# Minibinder mutations at the interface with a transposase zinc-finger domain-containing protein

The target is the transposase IS204/IS1001/IS1096/IS1165 zinc-finger domain-containing protein from Syntrophobacterales bacterium CG_4_8_14_3_um_filter_49_14, possibly a single domain of it.

Target sequence: MQLKTILNRVQKHSSFVYTDVRFVEGDPDEIEIDIRPRRGSRATCSGCGRRGASYDTLPARRFQFVPLWGILVFFVYPMRRVDCRRCGVTVEQVPWAEGKSPITTSYAWFLAG

Starting binder sequence: MSHSEEKEELLEEFEELMEELQEDFKEFLRENRRKKKRRSKKVKEAIIAYVLEFLEMFEEWVKIMKALS

Computed backbone of the complex, before any changes:
Amino acid sequence: MQLKTILNRVQKHSSFVYTDVRFVEGDPDEIEIDIRPRRGSRATCSGCGRRGASYDTLPARRFQFVPLWGILVFFVYPMRRVDCRRCGVTVEQVPWAEGKSPITTSYAWFLAG
Amino acid sequence: MSHSEEKEELLEEFEELMEELQEDFKEFLRENRRKKKRRSKKVKEAIIAYVLEFLEMFEEWVKIMKALS
């Protein structure tokens, strides 16, 4: 299965798209996944959960996902700020990074086995 | 079978598939362990494919979990 086909399948029905995937050789090896908002999607306010107008875009941030068998996995995403009528200018909420511990995500996968 | 029981069975099937993918990935890495610093292009693409498929299944699993809560 070609990489482009896999990326398109994973991006189906999401407000975000993977725009690039890089393998970075190292010790350990790393995978970086660039994420961008799908065209026409609105940012979600982290304060109240409402969608709002985009205010600006911050520099790209790396978000570490749970390592997969000695391979580090990062999402690379420039966070948007939202001009929220209720909360003021706030950073958007994204589905892959909440205030929850990465251990909880890892334990959910482990305990499901 | 009720809707709740059907969703629970779907979650269990997804979890089994994710475990199978994880075992396949682990075996693939063992068979393709790096003897030098550089991995071949085909091996890198395969690793990327495994990771992306895992992420897709994980995202679906999360959607199902949220629908149950």

All structures and binding effects described here are computed, and none has been measured.

## The second helix and the target's aromatic residues

Step 1 introduces Leu55Val in the binder's second helix, where leucine lies against target Phe65 and Phe75. The mutation is predicted to be beneficial and enters the parent sequence. Valine keeps both partners and adds target Tyr18, while binder Glu59 now also reaches the two phenylalanines. The shorter side chain may let the helix settle closer to this aromatic cluster.

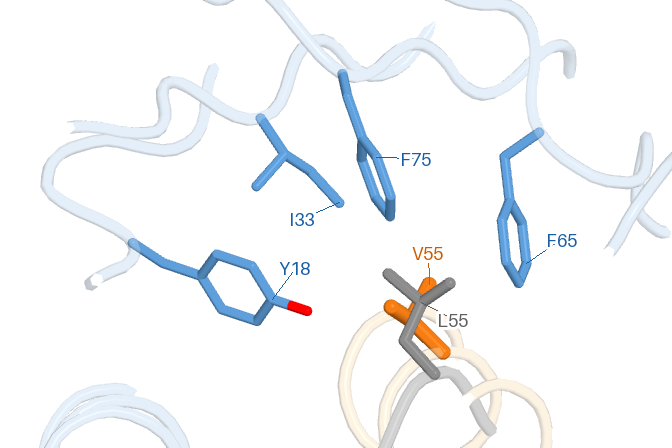
Leu55Val beside target Tyr18, Ile33, Phe65 and Phe75, with the old side chain in gray, the new one in orange and target residues in blue. Throughout, dashed lines are the polar contacts of just the one model drawn; the text counts only contacts that most of the models share.

Step 2 tests Lys44Ala, at a lysine that rests on target Phe23 and Glu25. Predicted affinity falls sharply, and the parent is retained. The variant has no reliable pose to inspect, but alanine plausibly lacks both the length to cover the ring and the charge to complement the glutamate.

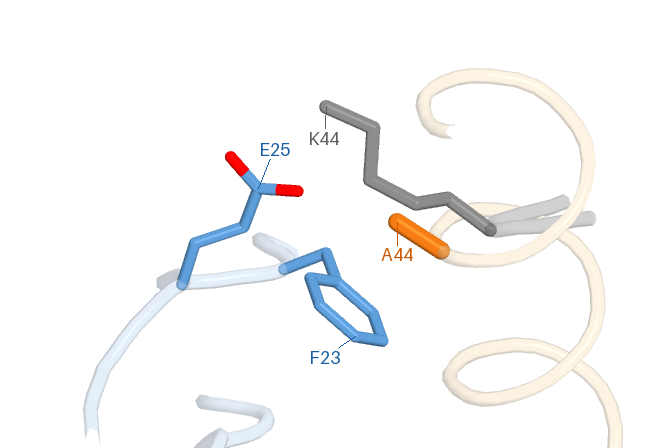
Lys44Ala laid onto the parent's pose, with target Phe23 and Glu25.

In step 3, Lys44Leu replaces the same neighbor of target Phe23 and Glu25 with a larger hydrophobic residue. This is a much poorer predicted binder, again without a dependable pose. Together, the two rejected variants suggest that nonpolar bulk cannot substitute for lysine's flexible chain and positive tip.

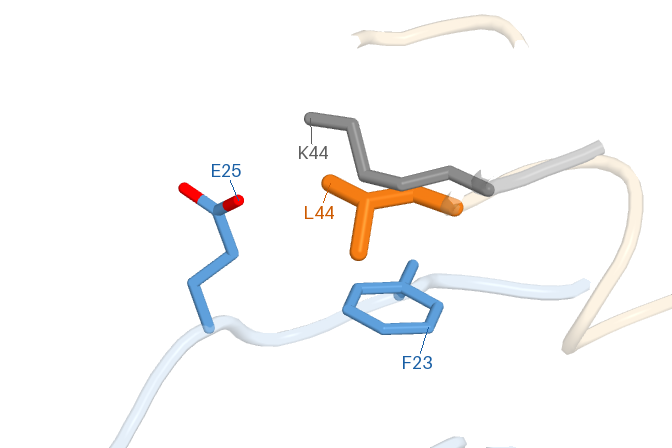
Lys44Leu superimposed on the parent's pose, near target Phe23 and Glu25.

Step 4 combines Ile48Leu/Phe54His/Val55Ile/Glu59Asn. In the parent, Ile48 contacts target Val21 and Phe23, and Phe54 contacts target Phe65 and Leu68. Val55 and Glu59 share the aromatic cluster, with Glu59 also hydrogen-bonded to target Ser106. The variant ranks far lower and is discarded. Its placement is uncertain; reshaping so much of the contact face may spoil the fit, but no single mutation can be blamed.

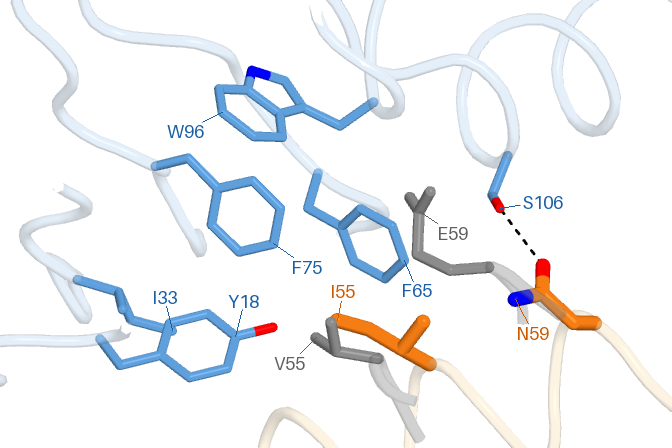
Val55Ile and Glu59Asn with target Tyr18, Ile33, Phe65, Phe75, Trp96 and Ser106.

## The loop between the binder's helices

Step 5 makes Lys37His at a loop position with no consistent target contact. The mutation is predicted to be neutral, so the parent keeps lysine. Histidine only grazes target Glu25, which fits a peripheral role for this position.

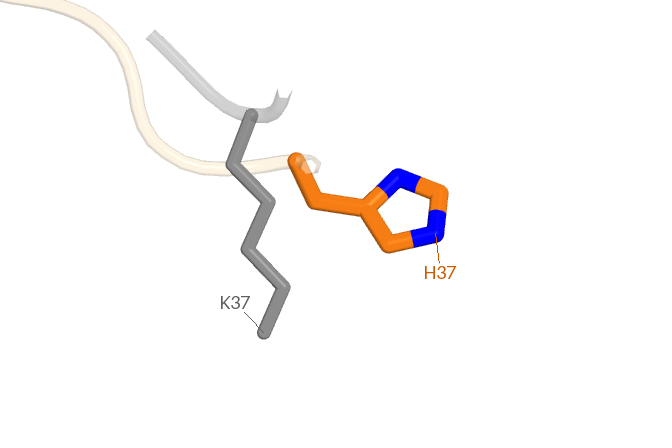
Lys37His, with no target residue near enough to be drawn.

Step 6 reverses the charge of that same unengaged lysine through Lys37Glu. The predicted effect is negative, and the mutation is dropped. Glutamate finds no stable partner, and the distant salt bridge between binder Lys66 and target Glu98 disappears. Because histidine is tolerated, the likelier problem is the added negative charge in a loop that faces target Glu25 and Asp29.

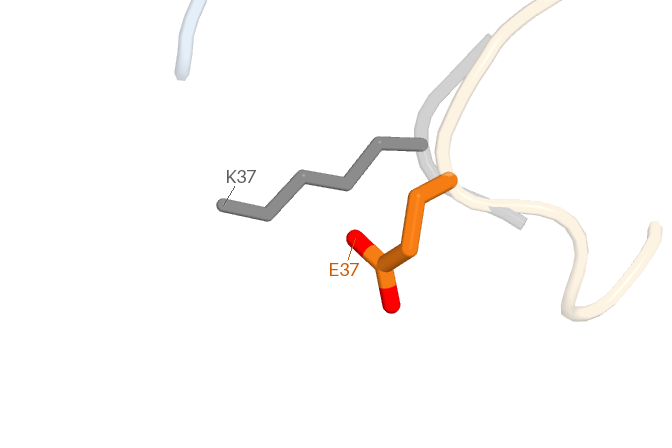
Lys37Glu, shown without target residues because none lies close enough.

## The target's N-terminal helix and adjoining surfaces

Step 7 introduces Glu60Ala, replacing a second-helix glutamate that has no persistent partner on the target. Predicted affinity rises markedly, and Ala60 joins the parent sequence. Alanine sits against target Leu7 and Val10. Elsewhere, binder Leu17 and Glu53 engage target Lys4, the latter by a salt bridge, and binder Arg38 pairs with target Glu25. A small, helix-favoring residue probably lets this hydrophobic patch approach more closely than a long, charged one does.

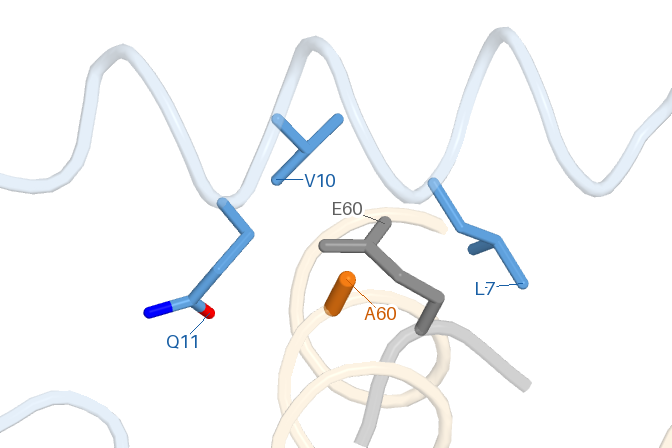
Glu60Ala next to target Leu7, Val10 and Gln11.

Step 8 tests Val55Phe, where valine contacts target Tyr18, Phe65 and Phe75. The mutation is predicted to be strongly deleterious and is not kept. Phenylalanine touches the same residues, but binder Leu17, Arg39 and Met57 lose packing against target Lys4, Phe23 and Asn8, respectively. The ring may prop the proteins apart, consistent with the earlier preference for valine over leucine.

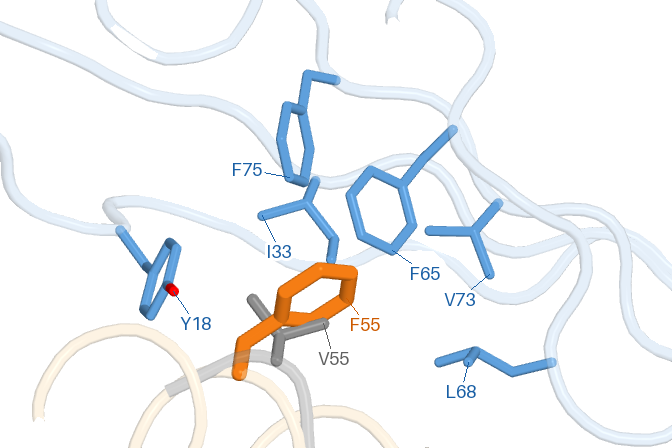
Val55Phe among target Tyr18, Ile33, Phe65, Leu68, Val73 and Phe75.

In step 9, Met57Asp alters a residue lying along target Leu7 and Asn8. The variant ranks lower, leaving the parent unchanged. Aspartate still touches Leu7 and forms a salt bridge with target Lys4, but Asn8 is released and binder Leu17 leaves Lys4. The new ion pair apparently does not repay the loss of methionine's nonpolar surface and helical preference.

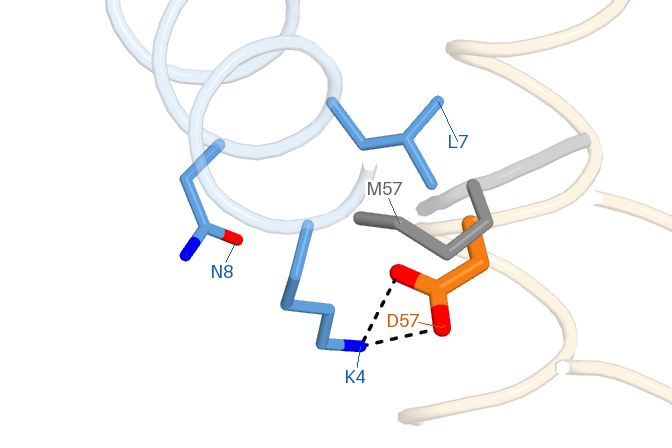
Met57Asp with target Lys4, Leu7 and Asn8.

## The Trp69 loop and the N-terminal helix of the target

Step 10 combines Glu15Arg/Phe25Ala/Val51Ala/Lys63Ile. Beforehand, Glu15 has no regular contact, Phe25 covers target Leu68 and Trp69, Val51 meets target Ile31, Leu68 and Val73, and Lys63 touches target Val10. The result is a better predicted binder and becomes the parent sequence. Both alanines, along with binder Tyr50, contact target Trp69. Ile63 spans target Val10 and Pro95, while Arg15 remains unengaged. The smaller residues may make room for the tryptophan, and isoleucine may suit its nonpolar surroundings, but their contributions cannot be separated.

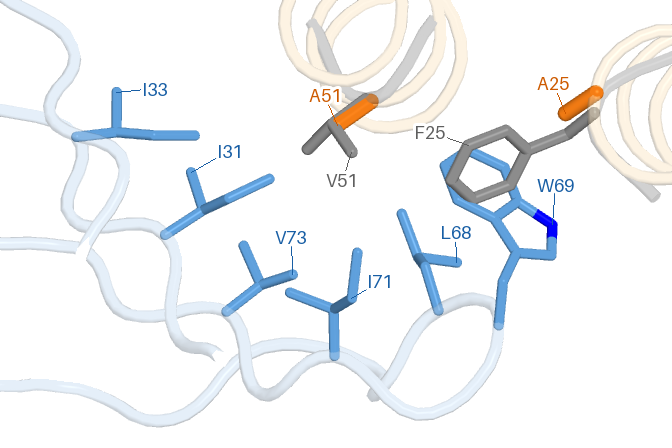
Val51Ala and Phe25Ala with target Ile31, Ile33, Leu68, Trp69, Ile71 and Val73.

Step 11 applies Phe14Leu/Ala25Ser/Lys26Leu/Phe58Leu. In the parent, Phe14 touches target Leu7, Ala25 and Lys26 adjoin target Trp69, and Phe58 reaches target Phe65, Val66, Ser106 and Phe110. Predicted affinity falls, and the set is rejected. Ser25 hydrogen-bonds to Trp69, which Leu26 only brushes. Leu14 shifts to target Ile6, Leu58 gives up Ser106 and Phe110, and binder Leu17 and Glu53 lose target Lys4. Reduced aromatic packing is a possible cause, although no mutation is isolated.

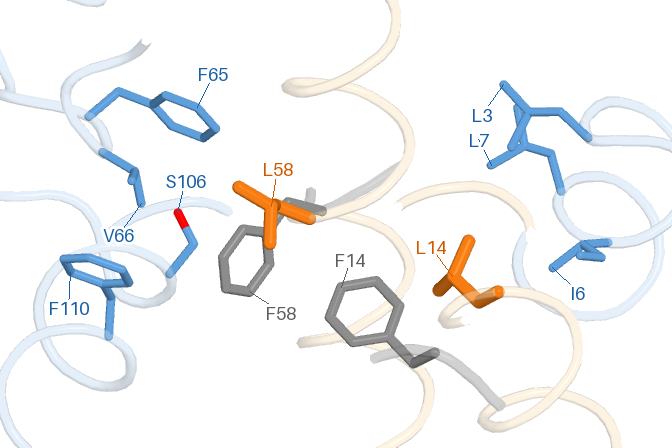
Phe58Leu and Phe14Leu with target Leu3, Ile6, Leu7, Phe65, Val66, Ser106 and Phe110.

Step 12 places Ala60Lys at the contact with target Leu7 and Val10. The predicted effect is negative, so alanine stays. Lysine keeps both partners and hydrogen-bonds to their backbone, yet binder Phe14 loses Leu7 and the salt bridge from binder Glu53 to target Lys4 breaks. Both glutamate and lysine fare worse than alanine, suggesting that a long side chain of either charge fits poorly here.

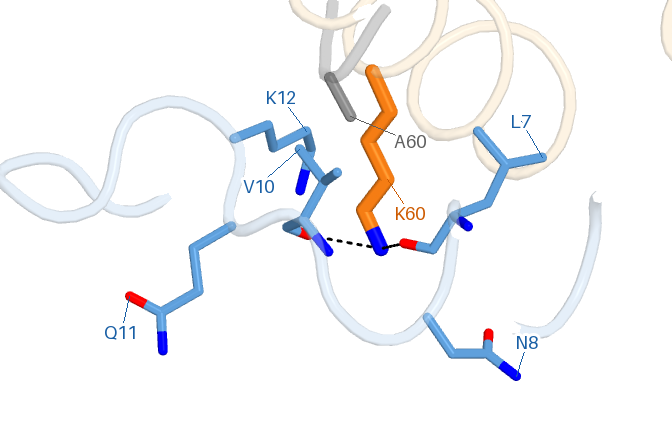
Ala60Lys beside target Leu7, Asn8, Val10, Gln11 and Lys12.

In step 13, Phe14Tyr adds a hydroxyl to the first-helix ring that rests on target Leu7. The mutation is predicted to be deleterious and is set aside. Tyrosine makes only glancing contact with target Leu3 and Leu7, while binder Met57 and Trp61 lose target Asn8 and Trp109, respectively. The polar group may be hard to accommodate among these leucines.

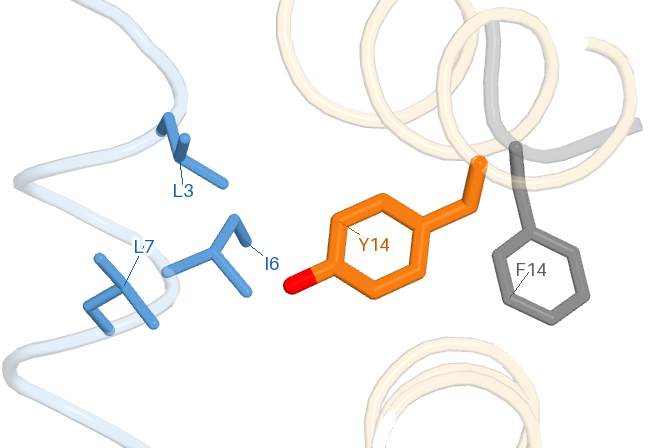
Phe14Tyr with target Leu3, Ile6 and Leu7, the parent binder laid onto the new pose.

Step 14 makes Ala51Tyr, at an alanine that touches target Trp69. The variant ranks far below the parent, which is retained. Tyrosine contacts target Ile31, Leu68, Trp69, Ile71 and Val73, and hydrogen-bonds to the backbone of Leu68 and Ile71. However, binder Phe14, Leu17 and Glu53 lose their contacts with the target's N-terminal helix. The large ring probably achieves its local fit by displacing the binder elsewhere.

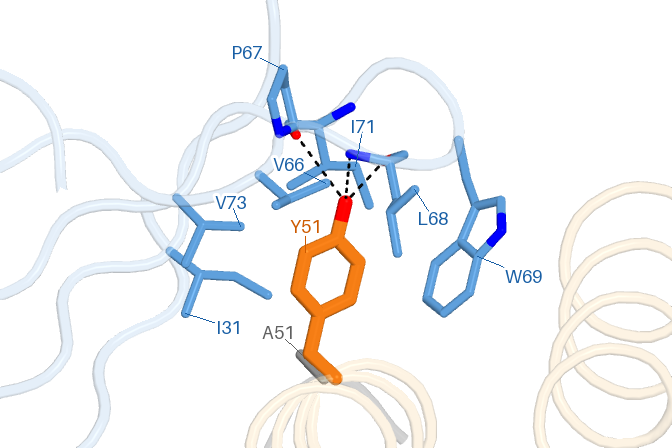
Ala51Tyr amid target Ile31, Val66, Pro67, Leu68, Trp69, Ile71 and Val73.

## The C-terminal part of the binder's second helix

Step 15 tests Lys66Glu, at a lysine that forms a salt bridge with target Glu98. Predicted affinity falls steeply, and the mutation is not adopted. Glutamate has no lasting contact, and binder Leu17 and Glu53 also disengage from target Lys4. Replacing attraction to Glu98 with repulsion is the likely cause.

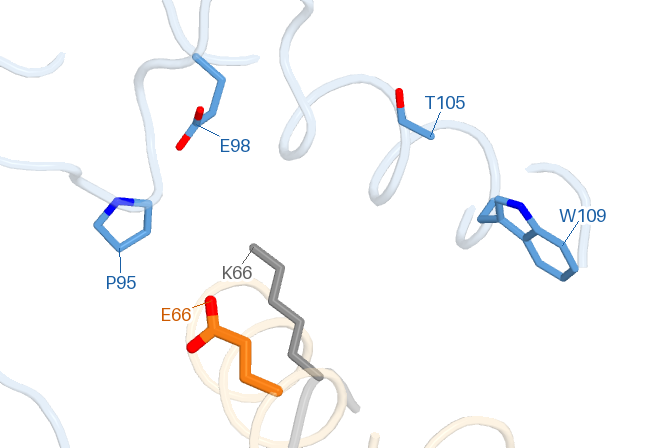
Lys66Glu near target Pro95, Glu98, Thr105 and Trp109.

In step 16, Trp61Val replaces a side chain that spans target Leu3 and Trp109. This gives a poorer predicted binder, so tryptophan remains. Valine reaches neither partner and only skims target Leu7, while binder Phe14, Glu53 and Met57 lose contacts along the same target helix. The broad indole ring seems to bridge a gap that valine is too small to fill.

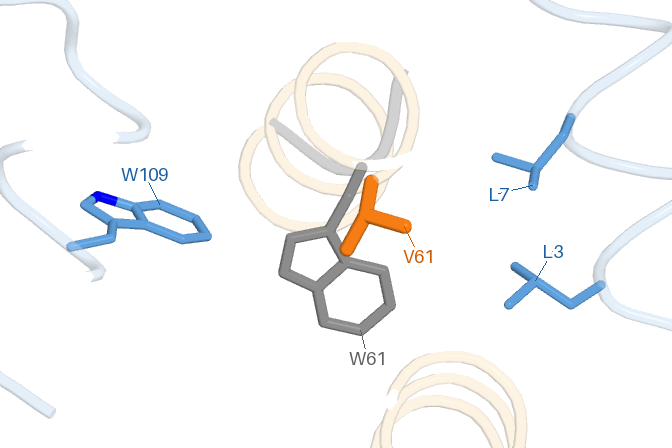
Trp61Val with target Leu3, Leu7 and Trp109.

Step 17 introduces Glu59Ser, where glutamate lies against target Phe65 and Phe75 and hydrogen-bonds to target Ser106. The predicted effect is strongly negative, and the parent stands. Serine holds no stable contact, and binder Val55 loses target Tyr18. Glutamate's length probably lets it pack on the rings while reaching the Ser106 hydroxyl.

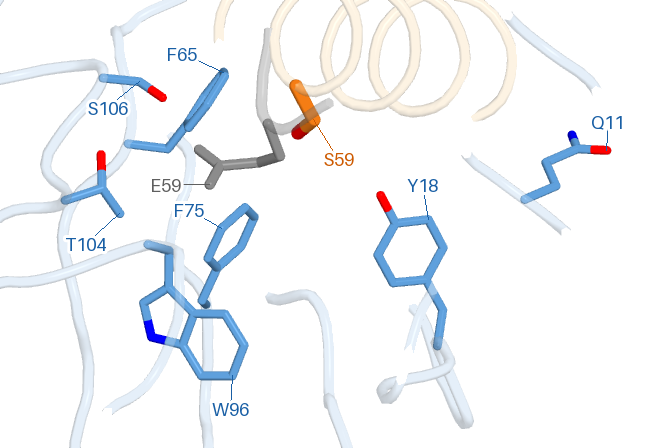
Glu59Ser with target Gln11, Tyr18, Phe65, Phe75, Trp96, Thr104 and Ser106.

## The interface as a whole

The best design is the parent sequence established in step 10, carrying Glu15Arg/Phe25Ala/Val51Ala/Leu55Val/Glu60Ala/Lys63Ile. It ranks far higher than the starting binder in predicted binding, and its interface is modelled with confidence.

Final binder sequence: MSHSEEKEELLEEFRELMEELQEDAKEFLRENRRKKKRRSKKVKEAIIAYALEFVEMFEAWVIIMKALS

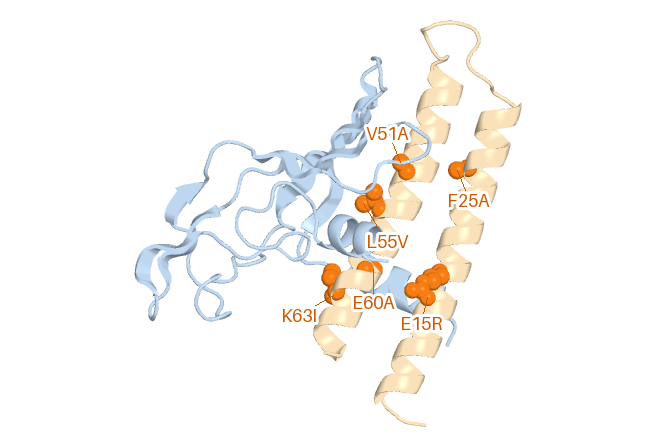
The final complex, with the target in pale blue, the binder in pale orange and side chains that differ from the start as orange spheres.

The predictions favor a binder whose second helix lies close to the target's hydrophobic surface, with compact residues where space appears tight: Val55 at target Tyr18, Phe65 and Phe75, and Ala60 at target Leu7 and Val10. Binder Ala25 and Ala51 beside target Trp69, and Ile63 beside target Val10 and Pro95, are supported only as part of a combined change.

Larger nonpolar residues are preferred along the target's N-terminal helix, namely binder Phe14, Met57 and Trp61, the last also reaching target Trp109. Binder Phe58 packs widely, although its role is not tested alone. Among charged residues, the predictions favor binder Lys44 near target Phe23 and Glu25, Glu59 reaching target Ser106, and Lys66 opposite target Glu98.

They disfavor aromatic bulk at binder positions 51 and 55, long charged side chains at 60, a ring hydroxyl at 14, shortening at 59 or 61, and negative charge at 37, 57 or 66. A new local hydrogen bond or salt bridge is not enough to raise predicted affinity, and several variants that gain one also lose the contacts of binder Leu17 or Glu53 with target Lys4.